Fitting a nanobody to a DsrE family protein

The surface this nanobody covers combines a helical face, neighbouring strands and short stretches of loop, with nonpolar side chains lying among charged and polar ones. It belongs to the target, a DsrE family protein from Alphaproteobacteria. All structures and binding outcomes here are computed predictions, and none is measured.

Target sequence: MIQKTMDLLLVISSADATKIAAPLGEACARNDVDWGCFFTGDGVKTLADEDFSDLVASNCEEAVVCAEAWKDHMAGQDCPVDLGSQFHHSGLVAKADKVVSL

Starting nanobody: EVQLVESGGRLVRTGGSLRLSCAASGSINSSFVRGWFRQAPGKEREVVALIFHIVNVTWHADFVKGRFTISRDNAKNTVYLQMNSLKPEDTAVYYCAAVNVLSGRRYWGQGTQVTVSS

Co-folded model of the target and the binder:
């Protein structure tokens, strides 16, 4: 298995996180910062923003949505990002140099 | 506990320049995002510019790119917004913000009014 080292993991748990997460993701992309995302809780709602979901899908090194959170908050909608679990969350944290919560 | 105080908002003419300041007190470190939001009457608050200390990058919204510049003075624990080529559409209450990216805690200042006249 090839394990990627990423510079920054965003743990997105708030629906309001887009206002910070989108600029941060754009800045990471512009500055060649390898970044990833884990979406949980109300944070899955941030993926309803098309510009943000496009950025995540096209530029994140690794992005995972908590399946339970998606089911709870976004039922009936296609998830634009891979679904996973808290085990995936732990794996992402282990790969990241820095972790932020939003 | 973090407290933020904005200053520098005033009336300026179109094409003018203004520098906003945001002094922070309390425990601010590199785990904080610092920045500026604005809210015009009848509109939602929108992000203007941010400093991401944890990865040492800045970000500016497209509607201010090339005109506004965010900066920091670490000795004064202060973040600035240099606003050039001001337009009437820049009229708003400007808020500074700090977000602890380890805890998710968010702090806001009370706001400073910027008014750009034609």
């Amino acid at each position: 298995m090839i394990q990627k080292t990423m510079d920054l993991l965003l743990v997105i748990s708030s629906a309001d996180a887009t206002k910070i997460a989108a600029p941060l993701g754009e800045a990471c992309a512009r500055n060649d910062v390898d970044w990833g995302c884990f979406f949980t809780g109300d944070g899955v709602k941030t993926l309803a923003d098309e510009d943000f979901s496009d950025l995540v899908a096209s530029n994140c090194e690794e992005a995972v949505v908590c399946a339970e959170a998606w089911k709870d908050h976004m039922a009936g909608q296609d998830c634009p990002v891979d679904l996973g679990s808290q085990f995936h969350h732990s794996g992402l944290v282990a790969k990241a140099d820095k972790v932020v919560s939003l | 506990e973090v407290q933020l105080v904005e200053s520098g908002g005033r009336l300026v003419r179109t094409g003018g320049s203004l520098r906003l300041s945001c002094a922070a007190s309390g425990s601010i470190n590199s785990s904080f995002v610092r920045g500026w939001f604005r809210q015009a009457p009848g509109k939602e608050r929108e992000v203007v510019a941010l400093i991401f200390h944890i990865v040492n990058v800045t970000w500016h919204a497209d509607f201010v790119k090339g005109r506004f510049t965010i900066s920091r003075d670490n000795a004064k624990n202060t973040v600035y917004l240099q606003m050039n080529s001001l337009k009437p559409e820049d009229t708003a209450v400007y808020y500074c913000a700090a977000v602890n990216v380890l805890s998710g805690r968010r702090y806001w200042g009370q706001g400073t009014q910027v008014t750009v006249s034609s």

Residues are numbered sequentially along each chain, not by an antibody convention. Each trial alters the working design, meaning the best binder so far, and is compared with it.

1. Problem: Does Leu102Asp in the binder's CDR3 tend to improve or spoil binding? Solution: It is predicted to do neither, so the working design stays. The leucine only grazes target Val99 and Ser101, and the aspartate grazes Ser101. Elsewhere, binder Leu50 loses its packing against target Ile20, while binder Lys65 is no longer near the like charge of target Arg30. Such a peripheral side chain probably contributes little.

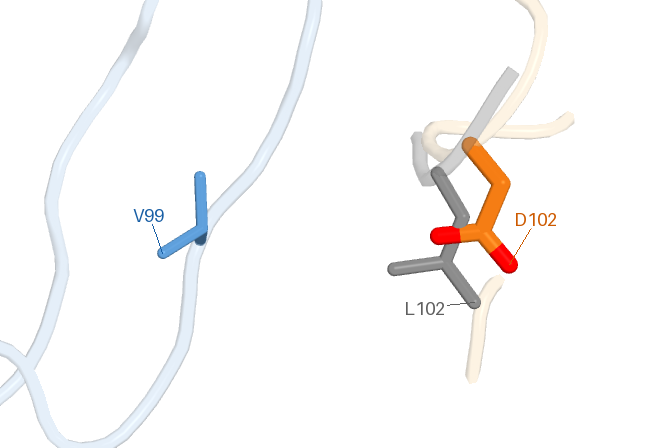
Leu102Asp near target Val99, with the old side chain gray, the new one orange and the target's residues blue. Each close-up shows one of several predicted models, with close polar atoms joined by dashes; the text follows the consensus of the predictions, so the two can differ.

2. Problem: Could Val57Pro in CDR2 give the binder a tighter hold? Solution: No, the predicted hold is far looser. The valine rests against Ala27 and Asn31 on the target's helical face, whereas the proline variant cannot be placed reliably. Proline restricts the backbone and lacks an amide hydrogen, so it may distort this part of CDR2.

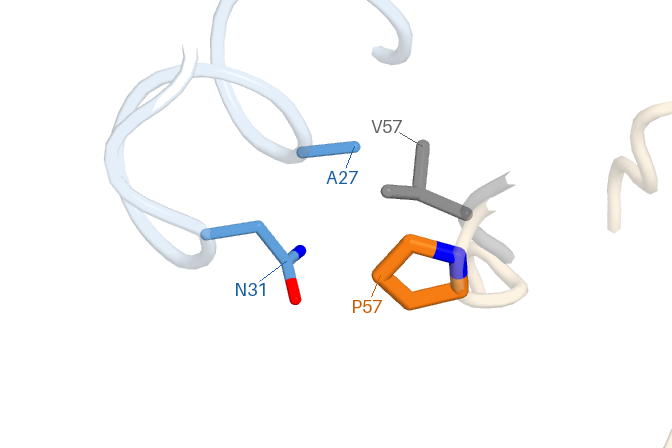
Val57Pro, laid onto the earlier design's pose, beside target Ala27 and Asn31.

3. Problem: Does Trp59Val in CDR2 undermine what the working design does well? Solution: Yes, it severely undermines predicted binding. The tryptophan lies against target Pro23 and Ala27 and hydrogen-bonds to Glu26. With valine, no dependable bound arrangement emerges, plausibly because it supplies neither a broad ring nor a side-chain hydrogen bond donor.

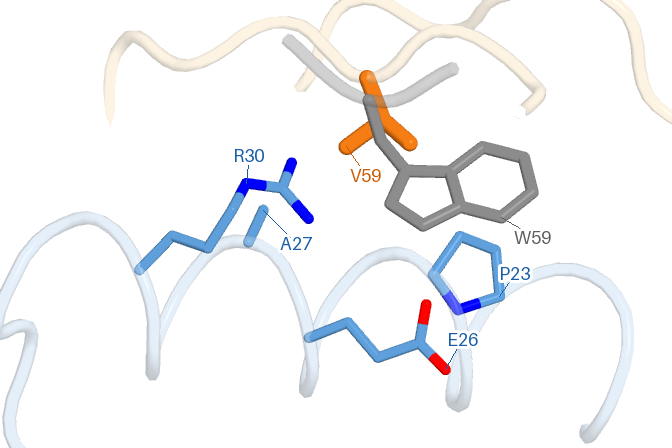
Trp59Val with target Pro23, Glu26, Ala27 and Arg30.

4. Problem: Is Trp59Met likely to improve binding or spoil it? Solution: It is predicted to spoil it badly. The binder again has no convincing position on the target. Methionine is longer than valine and still nonpolar, which suggests that covering target Pro23 and Ala27 and bonding to Glu26 calls for the flat indole and its NH group.

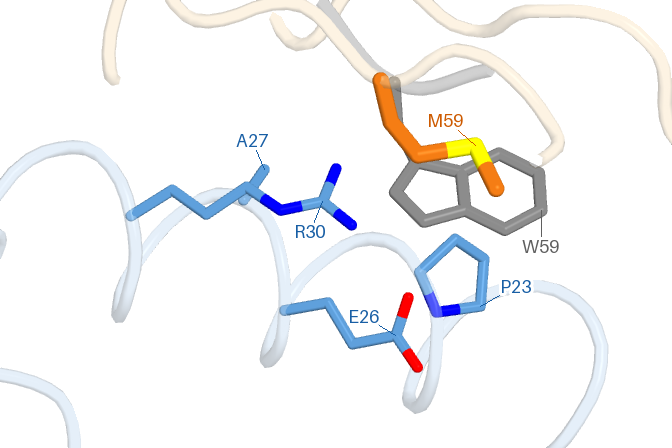
Trp59Met with target Pro23, Glu26, Ala27 and Arg30.

5. Problem: Could Val57His tighten the binder's hold? Solution: No, the modelled hold is much looser. Valine's fit against target Ala27 and Asn31 gives way to a complex too uncertain to read. A polar ring may be a poor match for a spot that accommodates an aliphatic side chain.

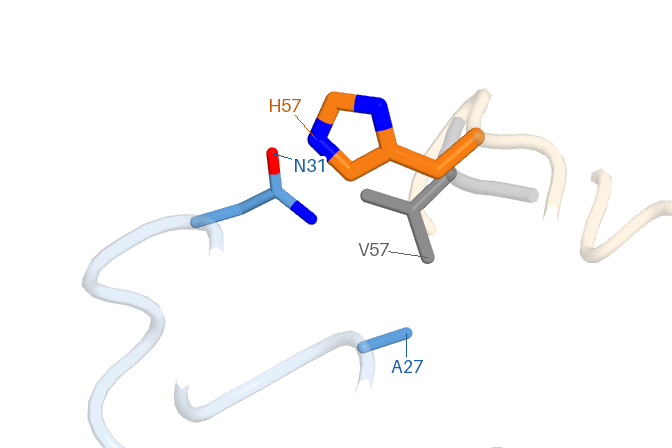
Val57His beside target Ala27 and Asn31.

6. Problem: Does Gly104Lys in CDR3 undermine the working design? Solution: No, it keeps pace in predicted binding, though it is not carried forward. The glycine brushes target Ser101, while the lysine brushes target Ser14 and Leu102. Binder Leu50 loses its packing against target Ile20, and binder Val101 its backbone hydrogen bond with target Ser101. The contacts do not explain why these losses cost so little.

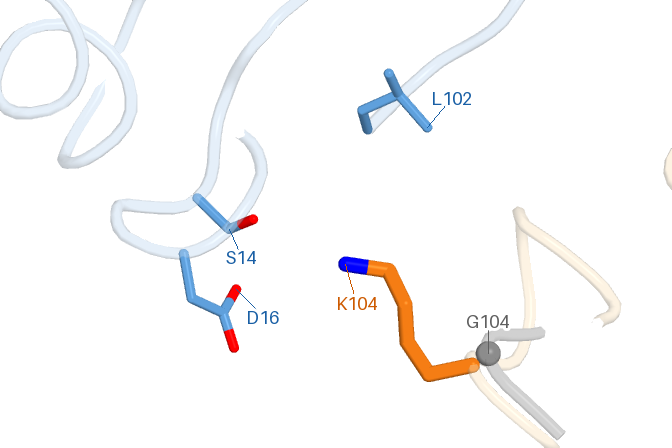
Gly104Lys, with the old binder laid onto the new pose, near target Ser14, Asp16 and Leu102.

7. Problem: Do Ile54Leu in CDR2 and Val101Ala, Leu102Asp and Ser103Thr in CDR3 together improve or spoil binding? Solution: They greatly improve predicted binding, and this becomes the working design. Binder Leu54 keeps the isoleucine's packing against target Lys98 but not against Val100. Binder Ala101, like the valine, sits against target Val100 and shares a backbone hydrogen bond with Ser101. Binder Asp102 skims target Ser101 but no longer Val99, and Thr103 also skims Ser101, where the binder's serine has no steady contact. These small shifts do not explain the gain, and no single replacement can take the credit. Leu102Asp alone is neutral in trial 1.

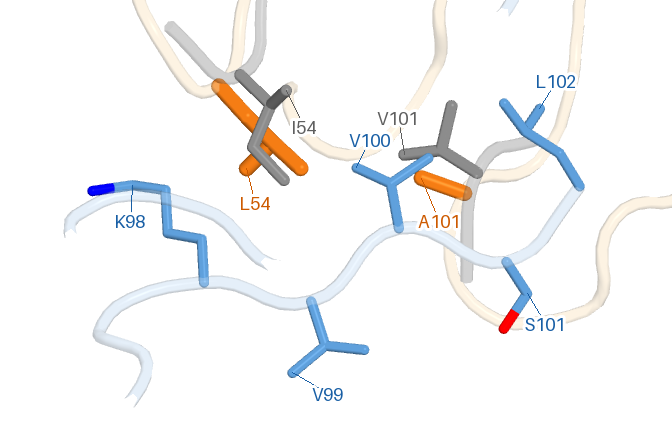
Val101Ala and Ile54Leu along the target strand from Lys98 to Leu102.

8. Problem: Could Leu50Val, Leu54Tyr and Thr58Ala in CDR2, with Arg106Tyr in CDR3, give a tighter hold? Solution: No, the computed hold is far looser. In the working design, Leu50 meets target Ile20 and Pro23, Leu54 meets target Lys98, and Thr58 grazes target Ala27 and Arg30. Binder Arg106 hydrogen-bonds to target Ser14 and forms a salt bridge with Asp16. The variant has no reliable placement. Removing the positive charge is one plausible cause, but the other replacements may matter too.

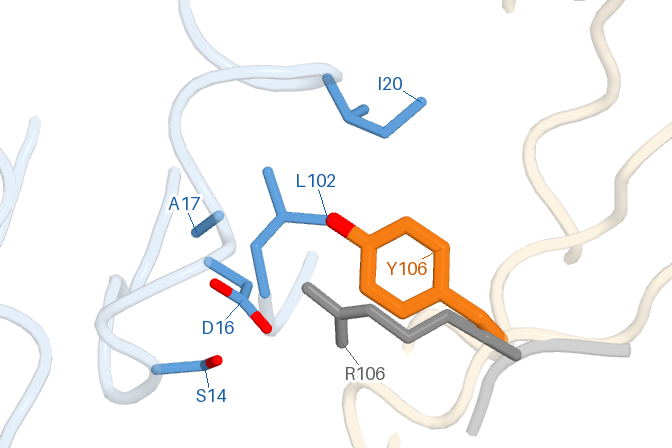
Arg106Tyr among target Ser14, Asp16, Ala17, Ile20 and Leu102.

9. Problem: Do Val55Phe and Thr58Gln in CDR2, with Asn100His and Ala101Tyr in CDR3, undermine the working design? Solution: Yes, predicted binding falls sharply. Binder position 55 still rests against target Leu8 and Val33, position 100 still brushes target Ser101, and position 101 keeps its packing against target Val100 and its backbone bond with Ser101. Binder Gln58 grazes target Arg30 but no longer Ala27, and binder Val57 also loses its packing against Ala27. The added bulk may nudge CDR2 off the helix, although no replacement can be singled out.

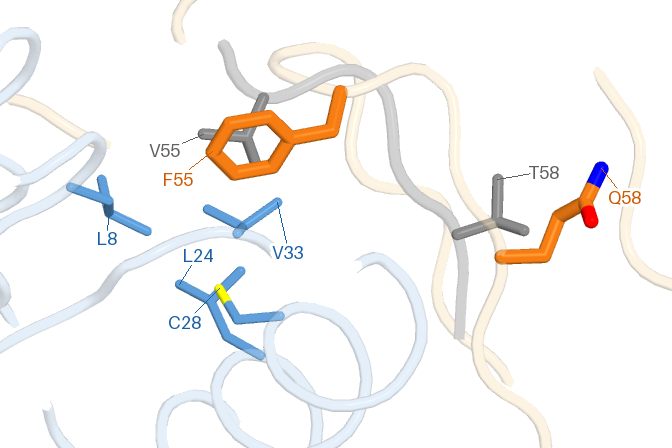
Val55Phe and Thr58Gln with target Leu8, Leu24, Cys28 and Val33.

10. Problem: Does Val57Leu tend to improve or spoil binding? Solution: It improves predicted binding and joins the working design. Leucine keeps valine's contacts with target Ala27 and Asn31 and also reaches Cys28. Its extra carbon seems to fill space along the helix while keeping the side chain aliphatic.

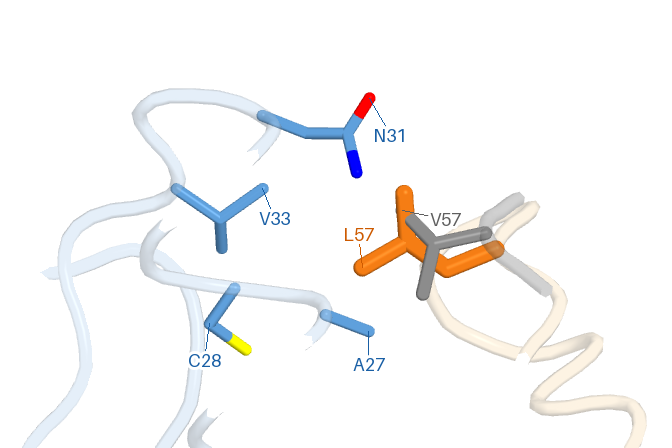
Val57Leu with target Ala27, Cys28, Asn31 and Val33.

11. Problem: Could Ala101Ser in CDR3 give the binder a firmer grip? Solution: No, the expected grip stays similar, and alanine remains. Both residues lie against target Val100 and hydrogen-bond to target Ser101. That bond joins backbone to backbone, which probably explains why an added hydroxyl matters little.

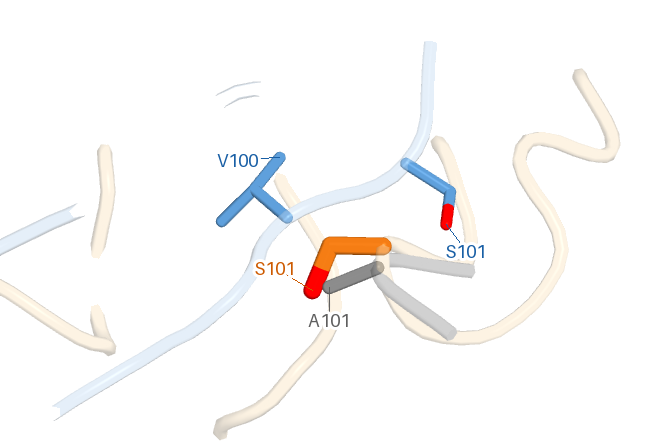
Binder Ala101Ser beside target Val100 and Ser101.

12. Problem: Does Arg106His in CDR3 undermine what the working design does well? Solution: Yes, modelled binding is far weaker. The hydrogen bond to target Ser14 and the salt bridge with Asp16 disappear, leaving histidine in faint contact with target Ile20. Histidine is shorter and mostly uncharged, so arginine's reach and charge appear important, a reading consistent with trial 8.

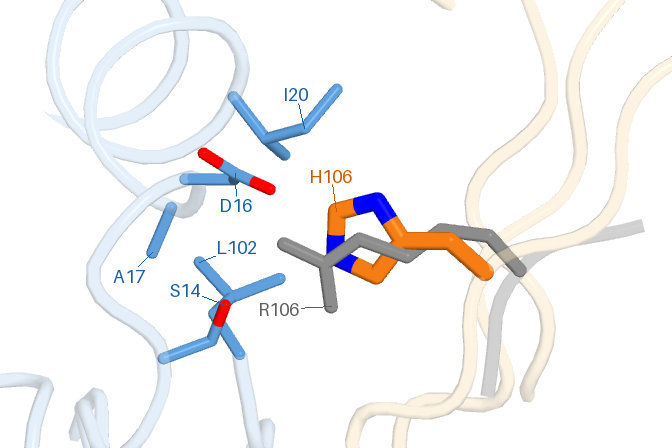
Arg106His among target Ser14, Asp16, Ala17, Ile20 and Leu102.

13. Problem: Would Val33Ile in the binder's CDR1 improve binding or spoil it? Solution: It is predicted to improve it, and the working design takes it on. Valine only brushes target Ile20, whereas isoleucine also brushes target Val100 and Leu102. The contacts remain light, but the added carbon may help fill a nonpolar gap between helix and strand.

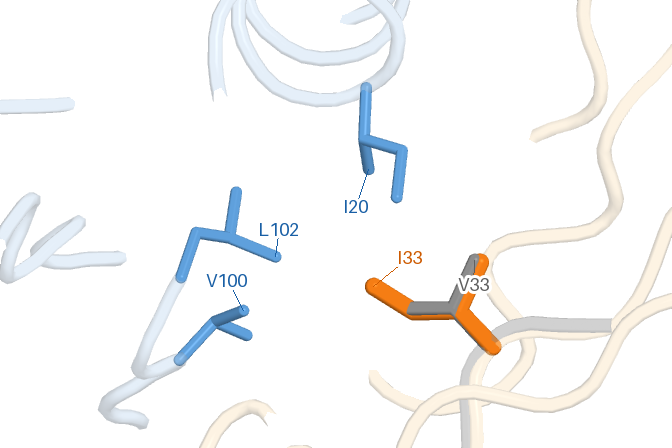
Binder Val33Ile with target Ile20, Val100 and Leu102.

14. Problem: Could Leu57Tyr give the binder a tighter hold? Solution: No, the predicted hold is far looser. Tyrosine stays against target Ala27 and Asn31 but loses Cys28, while binder Leu54 gains a backbone hydrogen bond to target Lys98. Together with the histidine result, this suggests that a rigid ring with a polar group fits poorly here.

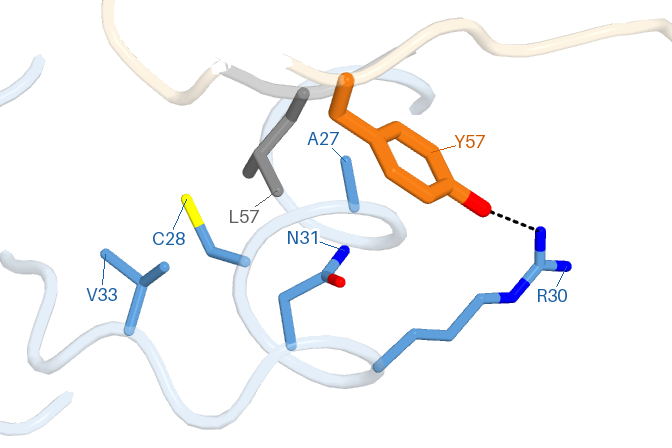
Leu57Tyr with target Ala27, Cys28, Arg30, Asn31 and Val33.

15. Problem: Does Thr103Val in CDR3 undermine the working design? Solution: No, computed binding keeps pace, and threonine stays. These similarly shaped residues both just skim target Ser101, so threonine's hydroxyl appears to add little.

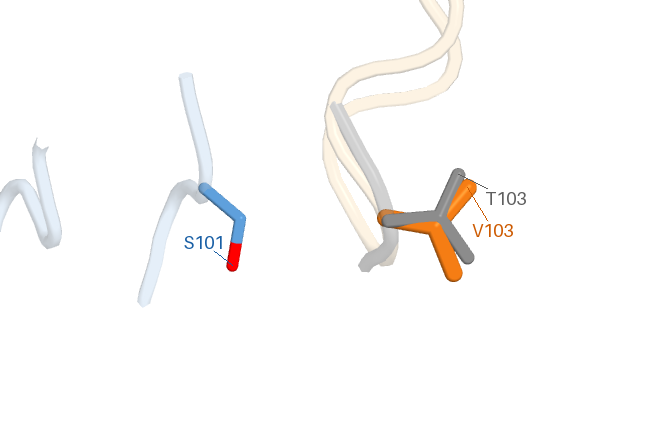
Thr103Val beside target Ser101.

16. Problem: Does Phe52Trp in CDR2 tend to improve or spoil binding? Solution: It spoils predicted binding, so phenylalanine stays. Phenylalanine lies against target Pro23 and Leu24, whereas tryptophan turns to target Leu8 and Val100. Binder Val47, Trp59 and Arg106 gain packing against target Pro23, Glu26 and Ile20 respectively, but binder Val55 loses target Leu8 and binder Leu57 loses target Cys28. The larger ring seems to rearrange the interface at its neighbours' expense.

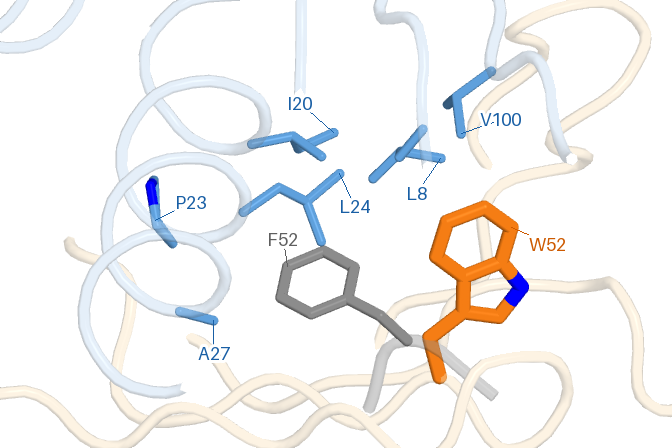
Phe52Trp among target Leu8, Ile20, Pro23, Leu24, Ala27 and Val100.

The best design overall comes from trial 13 and carries Val33Ile, Ile54Leu, Val57Leu, Val101Ala, Leu102Asp and Ser103Thr. Its predicted binding is far better than the starting nanobody's, and its interface is modelled with confidence.

Final nanobody: EVQLVESGGRLVRTGGSLRLSCAASGSINSSFIRGWFRQAPGKEREVVALIFHLVNLTWHADFVKGRFTISRDNAKNTVYLQMNSLKPEDTAVYYCAAVNADTGRRYWGQGTQVTVSS

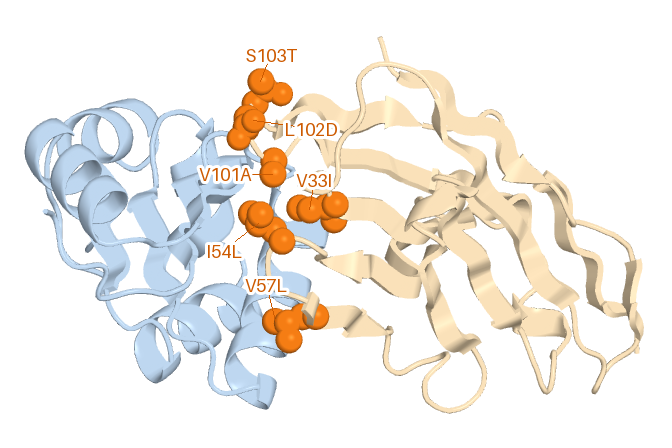
The whole final complex, with the target pale blue, the binder pale orange and the side chains that differ from the start as orange spheres.

On the target's helical face, the predictions favor closely fitted nonpolar side chains from CDR2. Binder position 57 does best with leucine against target Ala27, Cys28 and Asn31. Position 59 favors tryptophan, covering target Pro23 and bonding to Glu26, and position 52 favors phenylalanine over target Pro23 and Leu24. Binder Leu50 against target Ile20 and Pro23, and framework Phe37 and Arg45 at target Lys19, extend this patch, though none is tested alone. Nearby, the predictions favor isoleucine at binder position 33 and arginine at 106, the latter paired with target Ser14 and Asp16.

Along the strands, binder Leu54 and Val55 meet target Lys98 and Leu8 respectively, and the backbone at binder positions 101 and 102 hydrogen-bonds to target Ser101. Alanine and serine serve about equally at 101, and the single replacements tried at 102 to 104 change little. The predictions argue against proline, histidine or tyrosine at 57, valine or methionine at 59, tryptophan at 52, enlarging 55, 58, 100 and 101 all at once, and giving up the long, positively charged side chain at 106.